Fitting a helical minibinder to a bacterial conserved domain protein

This site posed a problem of mixed chemistry: exposed aromatic side chains, which favor burial, lay among charged groups and backbone edges, which need polar partners once water is displaced. The target was a bacterial protein known as a conserved domain protein, possibly just one domain of it.

Target sequence: MQLRYPIDLTIEEYNEQKAWEHAELDHCPFHPEGGCDLARHGTYPRKFPEYCLVPRWYCPSAHKTISLLPDFLASRFPEL

Starting binder: SHAHYTVSASRFINFVARYIEKYAPDLDDQTKRDIMAFVRKYARGIVSKKMIRKILAVVADIMQDANPDITEDEMFEALVN

Folding the sequences together gives this model.
């Protein structure tokens, strides 16, 4: 599952600040009332348009990962 | 061998659409539409292995948002086998 990280940074600023470290997820999207063990699950790399890291969480009860996708990554496709 | 692999545009487009629904169904609908628009832009007539891999490198990278196990190599192997 992916959610948007509402961040007003360029990809360069994002990488310089390591903004994935400051990302927060207030509650599990599968358990809005709480009661699950939602936990940080590291990051994964995106290569396009440029290399950056995307923060993610894991919900054990749903057996699903949740990533918080920065706005500048959404629907960004290179020319081939 | 895979050295000379080619595929028709229609078969390749359908492959990517099915792959999304099987392995990344949780992508938002706008992202799914944008992937397919990208694939259709470059998959024309008979698609060379070089173009297939260029398309898959981008598409797999985006699909990792929903499923981190998706790679260009895994998608290519699924296409050719």
């Amino acid at each position: 599952m992916q959610l948007r990280y509402p961040i007003d940074l360029t990809i360069e600023e994002y990488n310089e600040q390591k903004a994935w470290e400051h990302a927060e997820l207030d509650h599990c999207p599968f358990h809005p009332e709480g009661g699950c063990d939602l936990a940080r699950h590291g990051t994964y790399p995106r290569k396009f348009p440029e290399y950056c890291l995307v923060p993610r969480w894991y919900c054990p009860s749903a057996h699903k990962t949740i990533s918080l996708l920065p706005d500048f990554l959404a629907s960004r496709f290179p020319e081939l | 061998s895979h050295a000379h692999y080619t595929v028709s545009a229609s078969r390749f487009i359908n492959f990517v659409a099915r792959y999304i629904e099987k392995y990344a169904p949780d992508l938002d609908d706008q992202t799914k539409r944008d992937i397919m628009a990208f694939v259709r832009k470059y998959a024309r007539g008979i698609v060379s292995k070089k173009m297939i891999r260029k398309i898959l490198a981008v598409v797999a990278d985006i699909m990792q948002d929903a499923n981190p196990d998706i790679t260009e190599d895994e998608m290519f192997e699924a296409l050719v086998n």

Every structure and every effect on binding below came from computer prediction, not measurement. Mutations were always on the binder, and each design was compared with the working design, the best so far.

1. A57→I/A66→F enlarged two alanines in helix 3. A57 had rested against target F48, while A66 had no consistent partner. In the prediction, the pair seemed to diminish affinity. No reliable binding mode emerged, so crowding by either larger side chain was only a guess, and both alanines stayed.

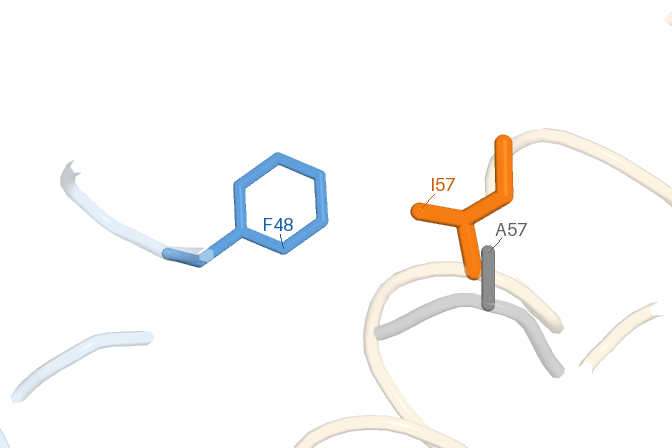
A57→I beside target F48, with the old side chain gray, the new one orange and target residues blue. Here and below, any dashes link polar atoms that lie close in one sampled model; the text follows the consensus of the predictions, so the two can differ.

2. D61→E/P68→V changed helix 3 and the following loop. D61 had formed a salt bridge with target R46, packed along R46, K47 and F48, and hydrogen-bonded to the K47 and F48 backbone; P68 only grazed target R56. The binder was predicted to bind about as before, and neither mutation was kept. The longer E61 lost the salt bridge and the F48 hydrogen bond, but new contacts from binder A66 and N67 to target M1 and T65 may have compensated.

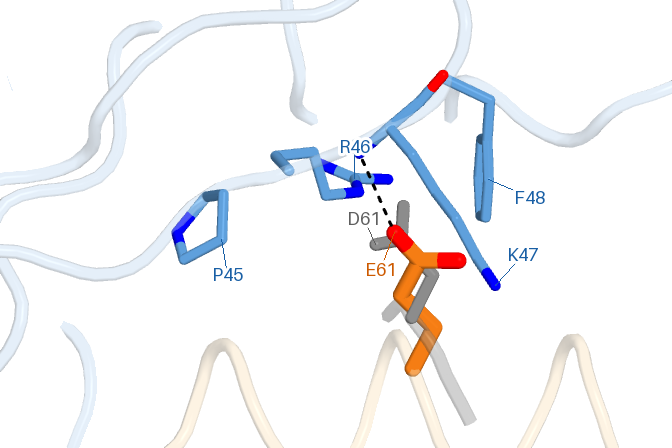
D61→E with target P45, R46, K47 and F48.

3. K54→V/D65→V put two valines into helix 3. K54 had lain against target L80. D65 had packed on target Q2, Y44 and L69, hydrogen-bonded to Y44 and S67, and paired with R46. According to the structural model, binding decreased, and the pair was dropped. The complex was too uncertain to interpret, though valine, branched close to the backbone, generally suits helices poorly.

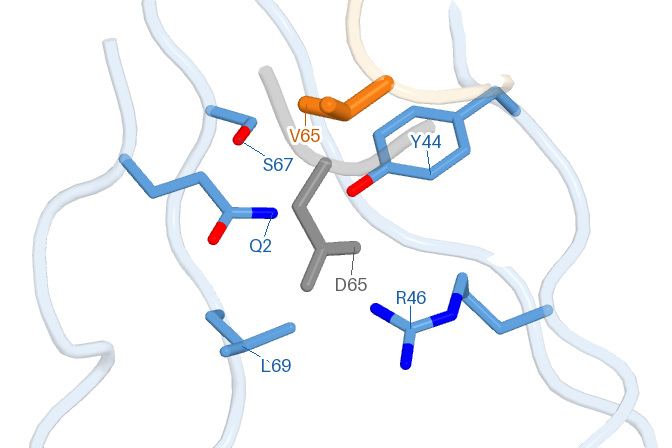
D65→V among target Q2, Y44, R46, S67 and L69.

4. D61→Y/Q64→E replaced the aspartate facing target R46 and the helix 3 glutamine resting on target Y44. Predicted affinity was probably lower, so the starting design stood. No dependable pose was found. Tyrosine may have been unable to replace a compact carboxylate, but E64 could also have contributed.

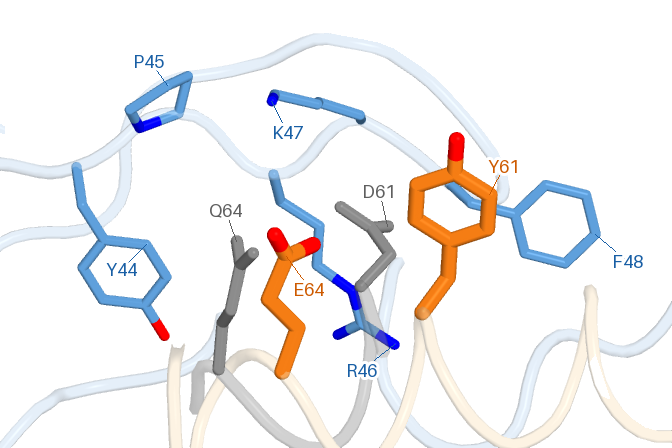
D61→Y/Q64→E near target Y44 and R46 through F48.

5. I55→H/D61→W altered a helix 3 residue that just brushed target L80, along with the aspartate bound to target R46 through F48. This binder was expected to bind less readily and was discarded. Its placement was unresolved; plausibly, a bulky indole left the arginine and backbone groups without a partner, although H55 was not tested alone.

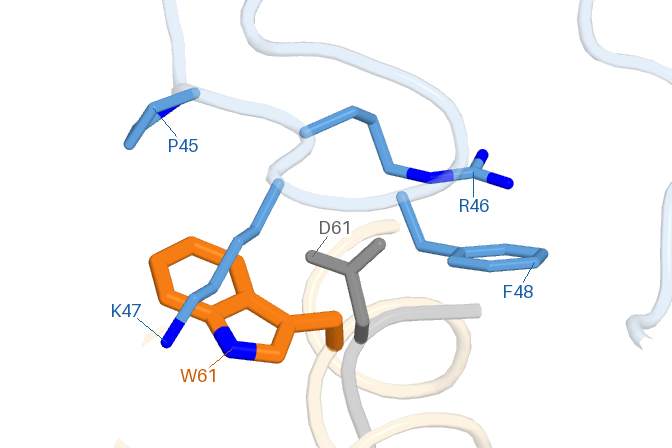
D61→W against target P45, R46, K47 and F48.

6. V16→I/I62→V added a carbon in helix 1 and removed one in helix 3. V16 had no regular target contact, and I62 had packed against target F77. In the model, binding increased greatly, and this became the working design. V62 still met F77, I16 remained off the interface, and binder Q64 gained a hydrogen bond to the target P45 backbone. These small changes hardly explained so large a gain. Valine may have let the helix sit closer, or I16 may have improved the binder's own packing.

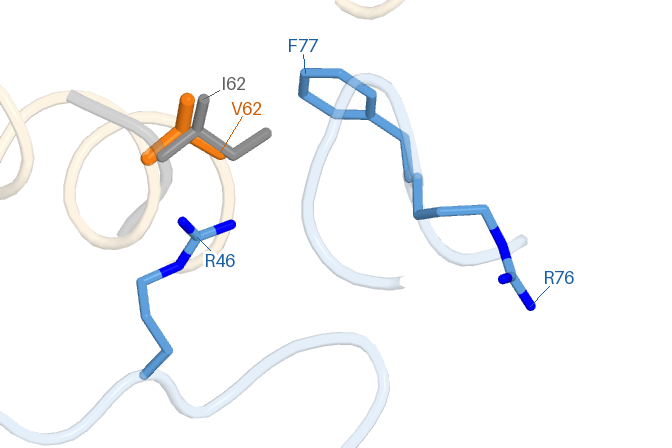
I62→V near target R46, R76 and F77.

7. D65→L/E77→D changed the helix 3 aspartate that contacted target Q2, Y44, R46 and L69, plus a helix 4 glutamate with no lasting target contact. The pair appeared to enhance predicted affinity, and both were carried forward. L65 gave up the R46 salt bridge and Y44 hydrogen bond, but extended its packing to target V54 and S67, with a backbone hydrogen bond to S67. Binder D26 and L27 also engaged target M1 and Q2, while Q64 lost its bond to P45. Leucine probably suited this largely nonpolar strand surface better than a buried charge. Binder D77 made no steady contact, though its share was not isolated.

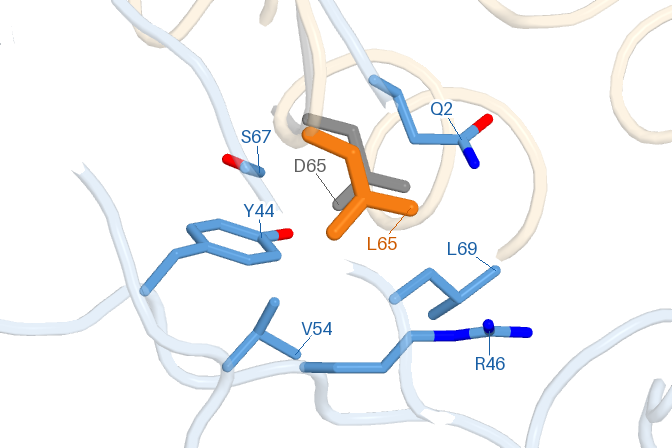
D65→L among target Q2, Y44, R46, V54, S67 and L69.

8. D61→N/A66→G modified two helix 3 contacts. D61 by now also hydrogen-bonded to target Y44, and A66 met target M1 through packing and a backbone hydrogen bond. The binder was predicted to bind far less readily, and the working design stayed. No trustworthy complex remained. Asparagine kept the size of aspartate without its charge, suggesting that the charge mattered, but glycine could also have loosened the helix end.

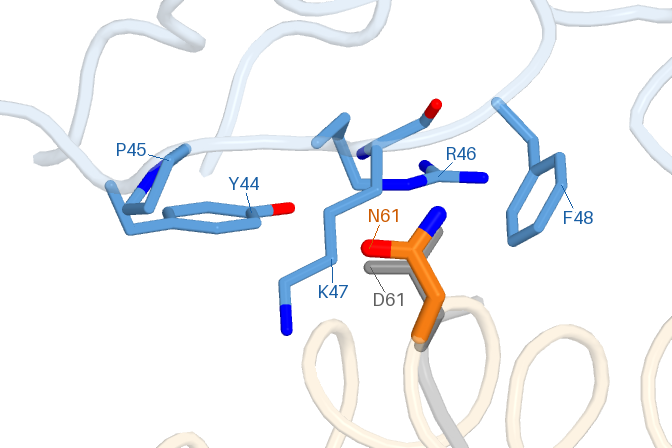
D61→N with target Y44 and R46 through F48.

9. L27→Q/D61→S swapped a loop leucine lying on target Q2 and the aspartate paired with target R46. Modelled binding decreased sharply, and the pair was rejected. The model could not settle on an arrangement. Short, neutral serine could not have formed the salt bridge, and a polar residue at 27 may have added to the cost.

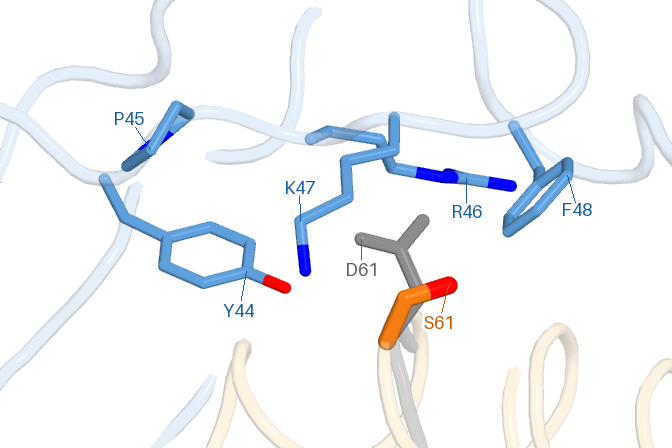
D61→S laid onto the earlier design's pose, near target Y44 and R46 through F48.

10. Q30→E/Q64→G changed two glutamines. Q30, in helix 2, had only skimmed target R4 and S75, whereas Q64 had packed on and hydrogen-bonded to target Y44. Computed affinity seemed to fall steeply, so neither was retained. E30 gained a salt bridge with R4, but G64 scarcely reached Y44, and binder D26 and L27 lost their contacts with target M1 and Q2. Those losses, and perhaps glycine's flexibility, likely outweighed one exposed ion pair.

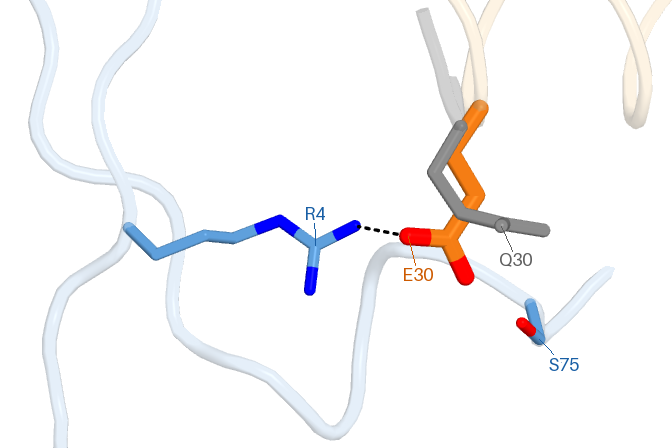
Q30→E beside target R4 and S75.

11. K54→I/D61→E replaced the lysine on target L80 and lengthened the acid facing target R46. The binder was expected to bind much less readily and was set aside. It had no credible pose. Since E61 had been tolerated in design 2, suspicion fell on isoleucine, branched like the earlier V54, although the revised interface might also have become less forgiving of glutamate.

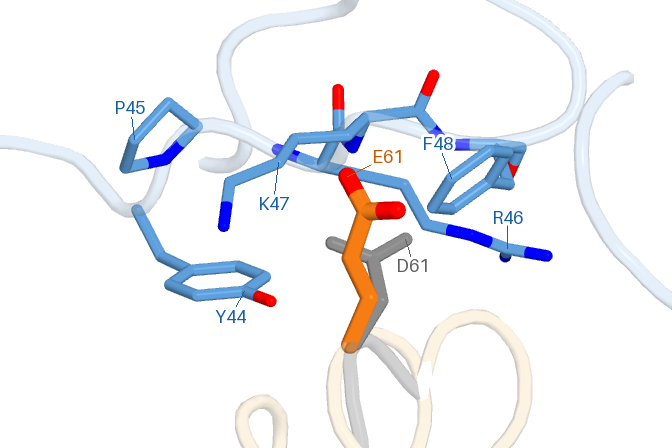
D61→E laid onto the earlier design's pose, with target Y44 and R46 through F48.

12. D28→N/K54→L changed a loop aspartate, which had hydrogen-bonded to target Q2 and formed a salt bridge with R4, and the lysine against target L80. According to the model, binding was essentially unaffected, and the working design stood. N28 lost the salt bridge but held Q2 through backbone hydrogen bonds and packing, while L54 still touched L80. Neither charge appeared essential, and position 54 apparently accepted a nonpolar chain that branched farther from the backbone.

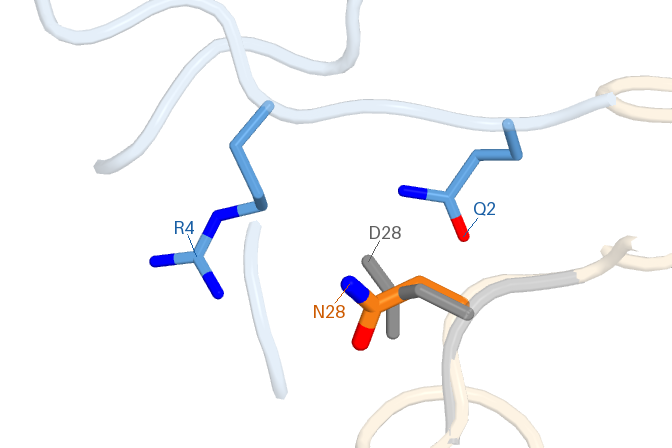
D28→N with target Q2 and R4.

13. D61→I/Q64→K replaced two helix 3 residues that both hydrogen-bonded to target Y44, with D61 also holding R46 through F48. The pair appeared to diminish predicted affinity greatly and was dropped. No convincing complex formed. Isoleucine offered the polar groups nothing, and lysine may have been repelled by the nearby target R46.

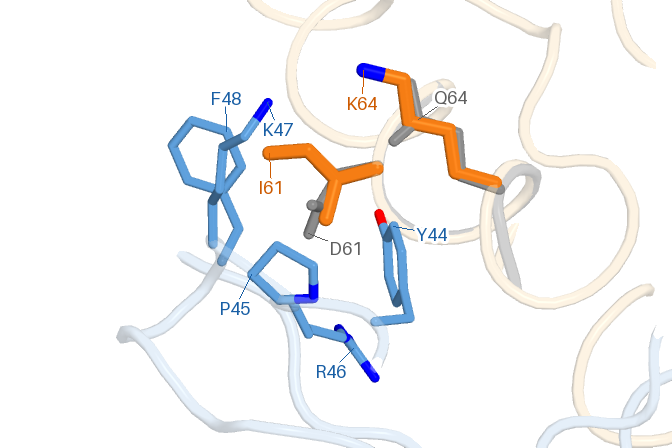
D61→I/Q64→K laid onto the earlier design's pose, near target Y44 and R46 through F48.

14. D28→R/Q30→N altered the loop aspartate bound to target Q2 and R4, and the glutamine lightly touching R4 and S75. Predicted binding became far weaker, and both were discarded. The docking was uncertain, but given the tolerance of N28, arginine's bulk or its positive charge beside R4 was a likelier cause than the lost salt bridge.

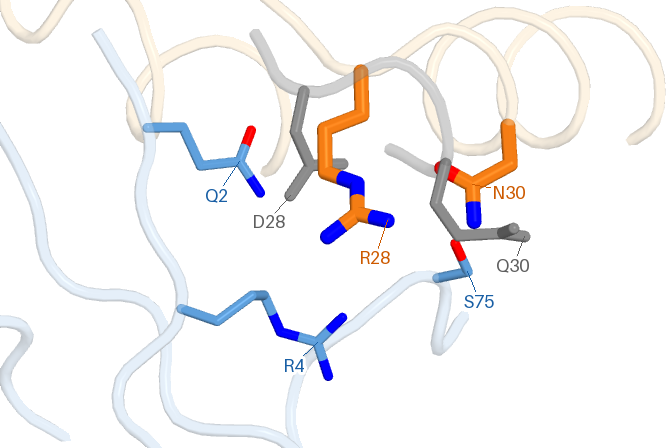
D28→R/Q30→N near target Q2, R4 and S75.

15. D26→W/K41→Y put aromatics in place of two charged residues. Loop residue D26 had contacted target M1 and Q2 and paired with K64, while K41 in helix 2 had paired with target E79. In the structural model, binding dropped heavily, so the pair was not kept. No firm pose was available to apportion blame, but neither ring could have preserved its predecessor's salt bridge.

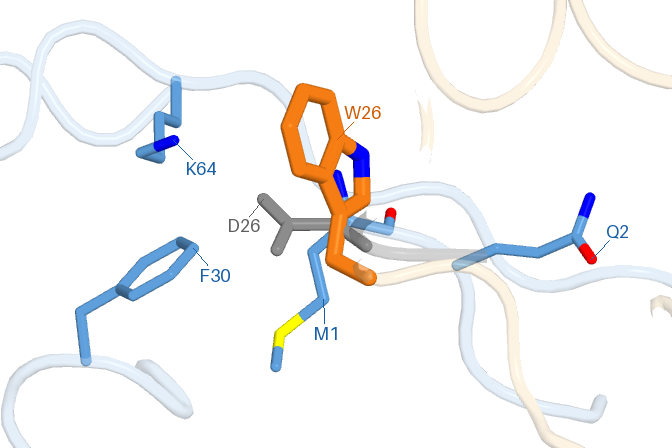
D26→W among target M1, Q2, F30 and K64.

16. D28→Y/D34→T replaced the loop aspartate at target Q2 and R4, and a helix 2 aspartate that hydrogen-bonded to target S75 and packed on F77. Modelled affinity seemed much diminished, and the working design remained. The binding mode was again undefined. Tyrosine may have been too large for the loop, as arginine perhaps was, or threonine may have disturbed the S75 contact.

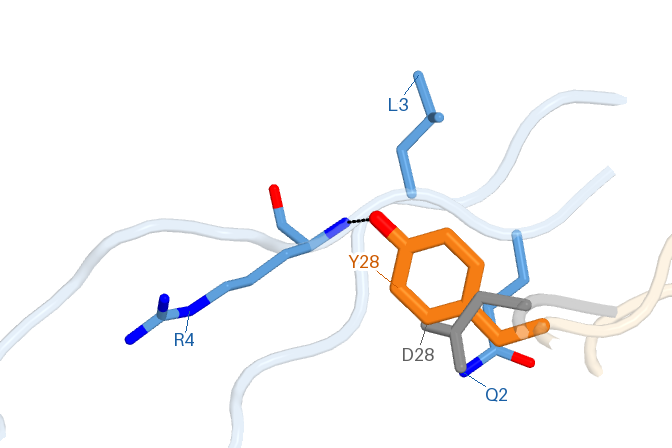
D28→Y beside target Q2, L3 and R4.

17. I35→V/L65→F shrank a helix 2 residue on target F77 and enlarged the leucine nestled among target Q2, Y44, V54, S67 and L69. The binder was predicted to bind far less readily, and neither mutation was adopted. With no reliable structure, a rigid ring overfilling the leucine's site and a gap opening beside F77 were both plausible.

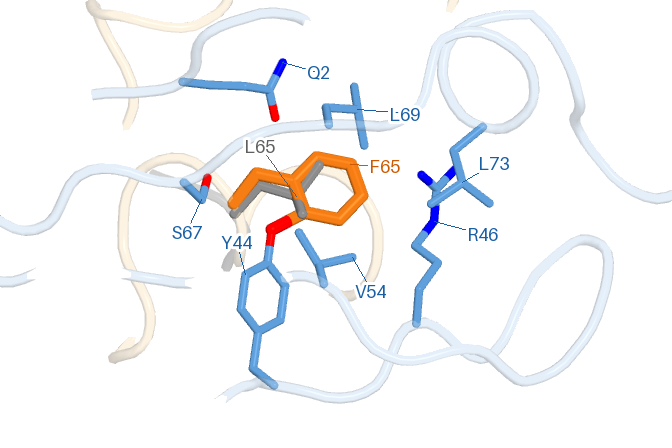
L65→F among target Q2, Y44, R46, V54, S67, L69 and L73.

The best overall was design 7, carrying V16→I/I62→V/D65→L/E77→D. It had a confidently modelled interface and was predicted to bind far better than the start.

Final binder: SHAHYTVSASRFINFIARYIEKYAPDLDDQTKRDIMAFVRKYARGIVSKKMIRKILAVVADVMQLANPDITEDEMFDALVN

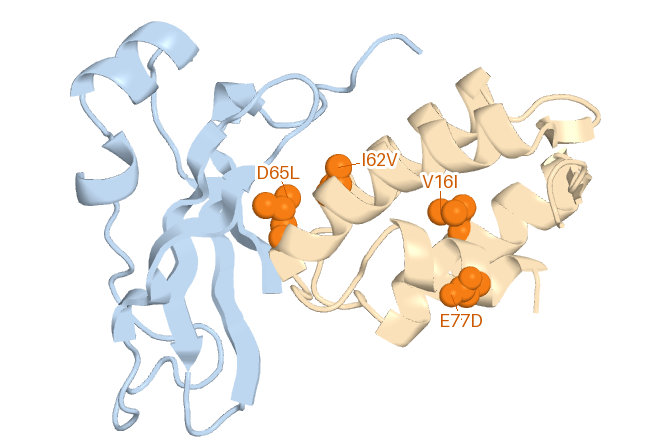
The final complex, with the target pale blue, the binder pale orange and side chains differing from the start as orange spheres.

The predictions favored closely fitted nonpolar packing around a polar anchor. Binder I35, F38, V58 and V62 covered target F77, A57 and V58 met F48, and leucine at 65 suited the strand surface around Y44, V54 and L69. The anchor was an acid at binder position 61, preferably aspartate, which engaged target R46 and the K47 and F48 backbone. Beside it, binder Q64 held target Y44.

At the edges, the favored binder used a small polar residue at 28 against target Q2, D26 against K64, D34 against S75, and K41 and Y42 against E79, with lysine or leucine at 54 on L80. The predictions argued against removing the acid at 61, bulky residues at 28 or 65, valine or isoleucine at 54, and glycine near the end of helix 3. Because mutations always came in pairs, each of these preferences remained an inference.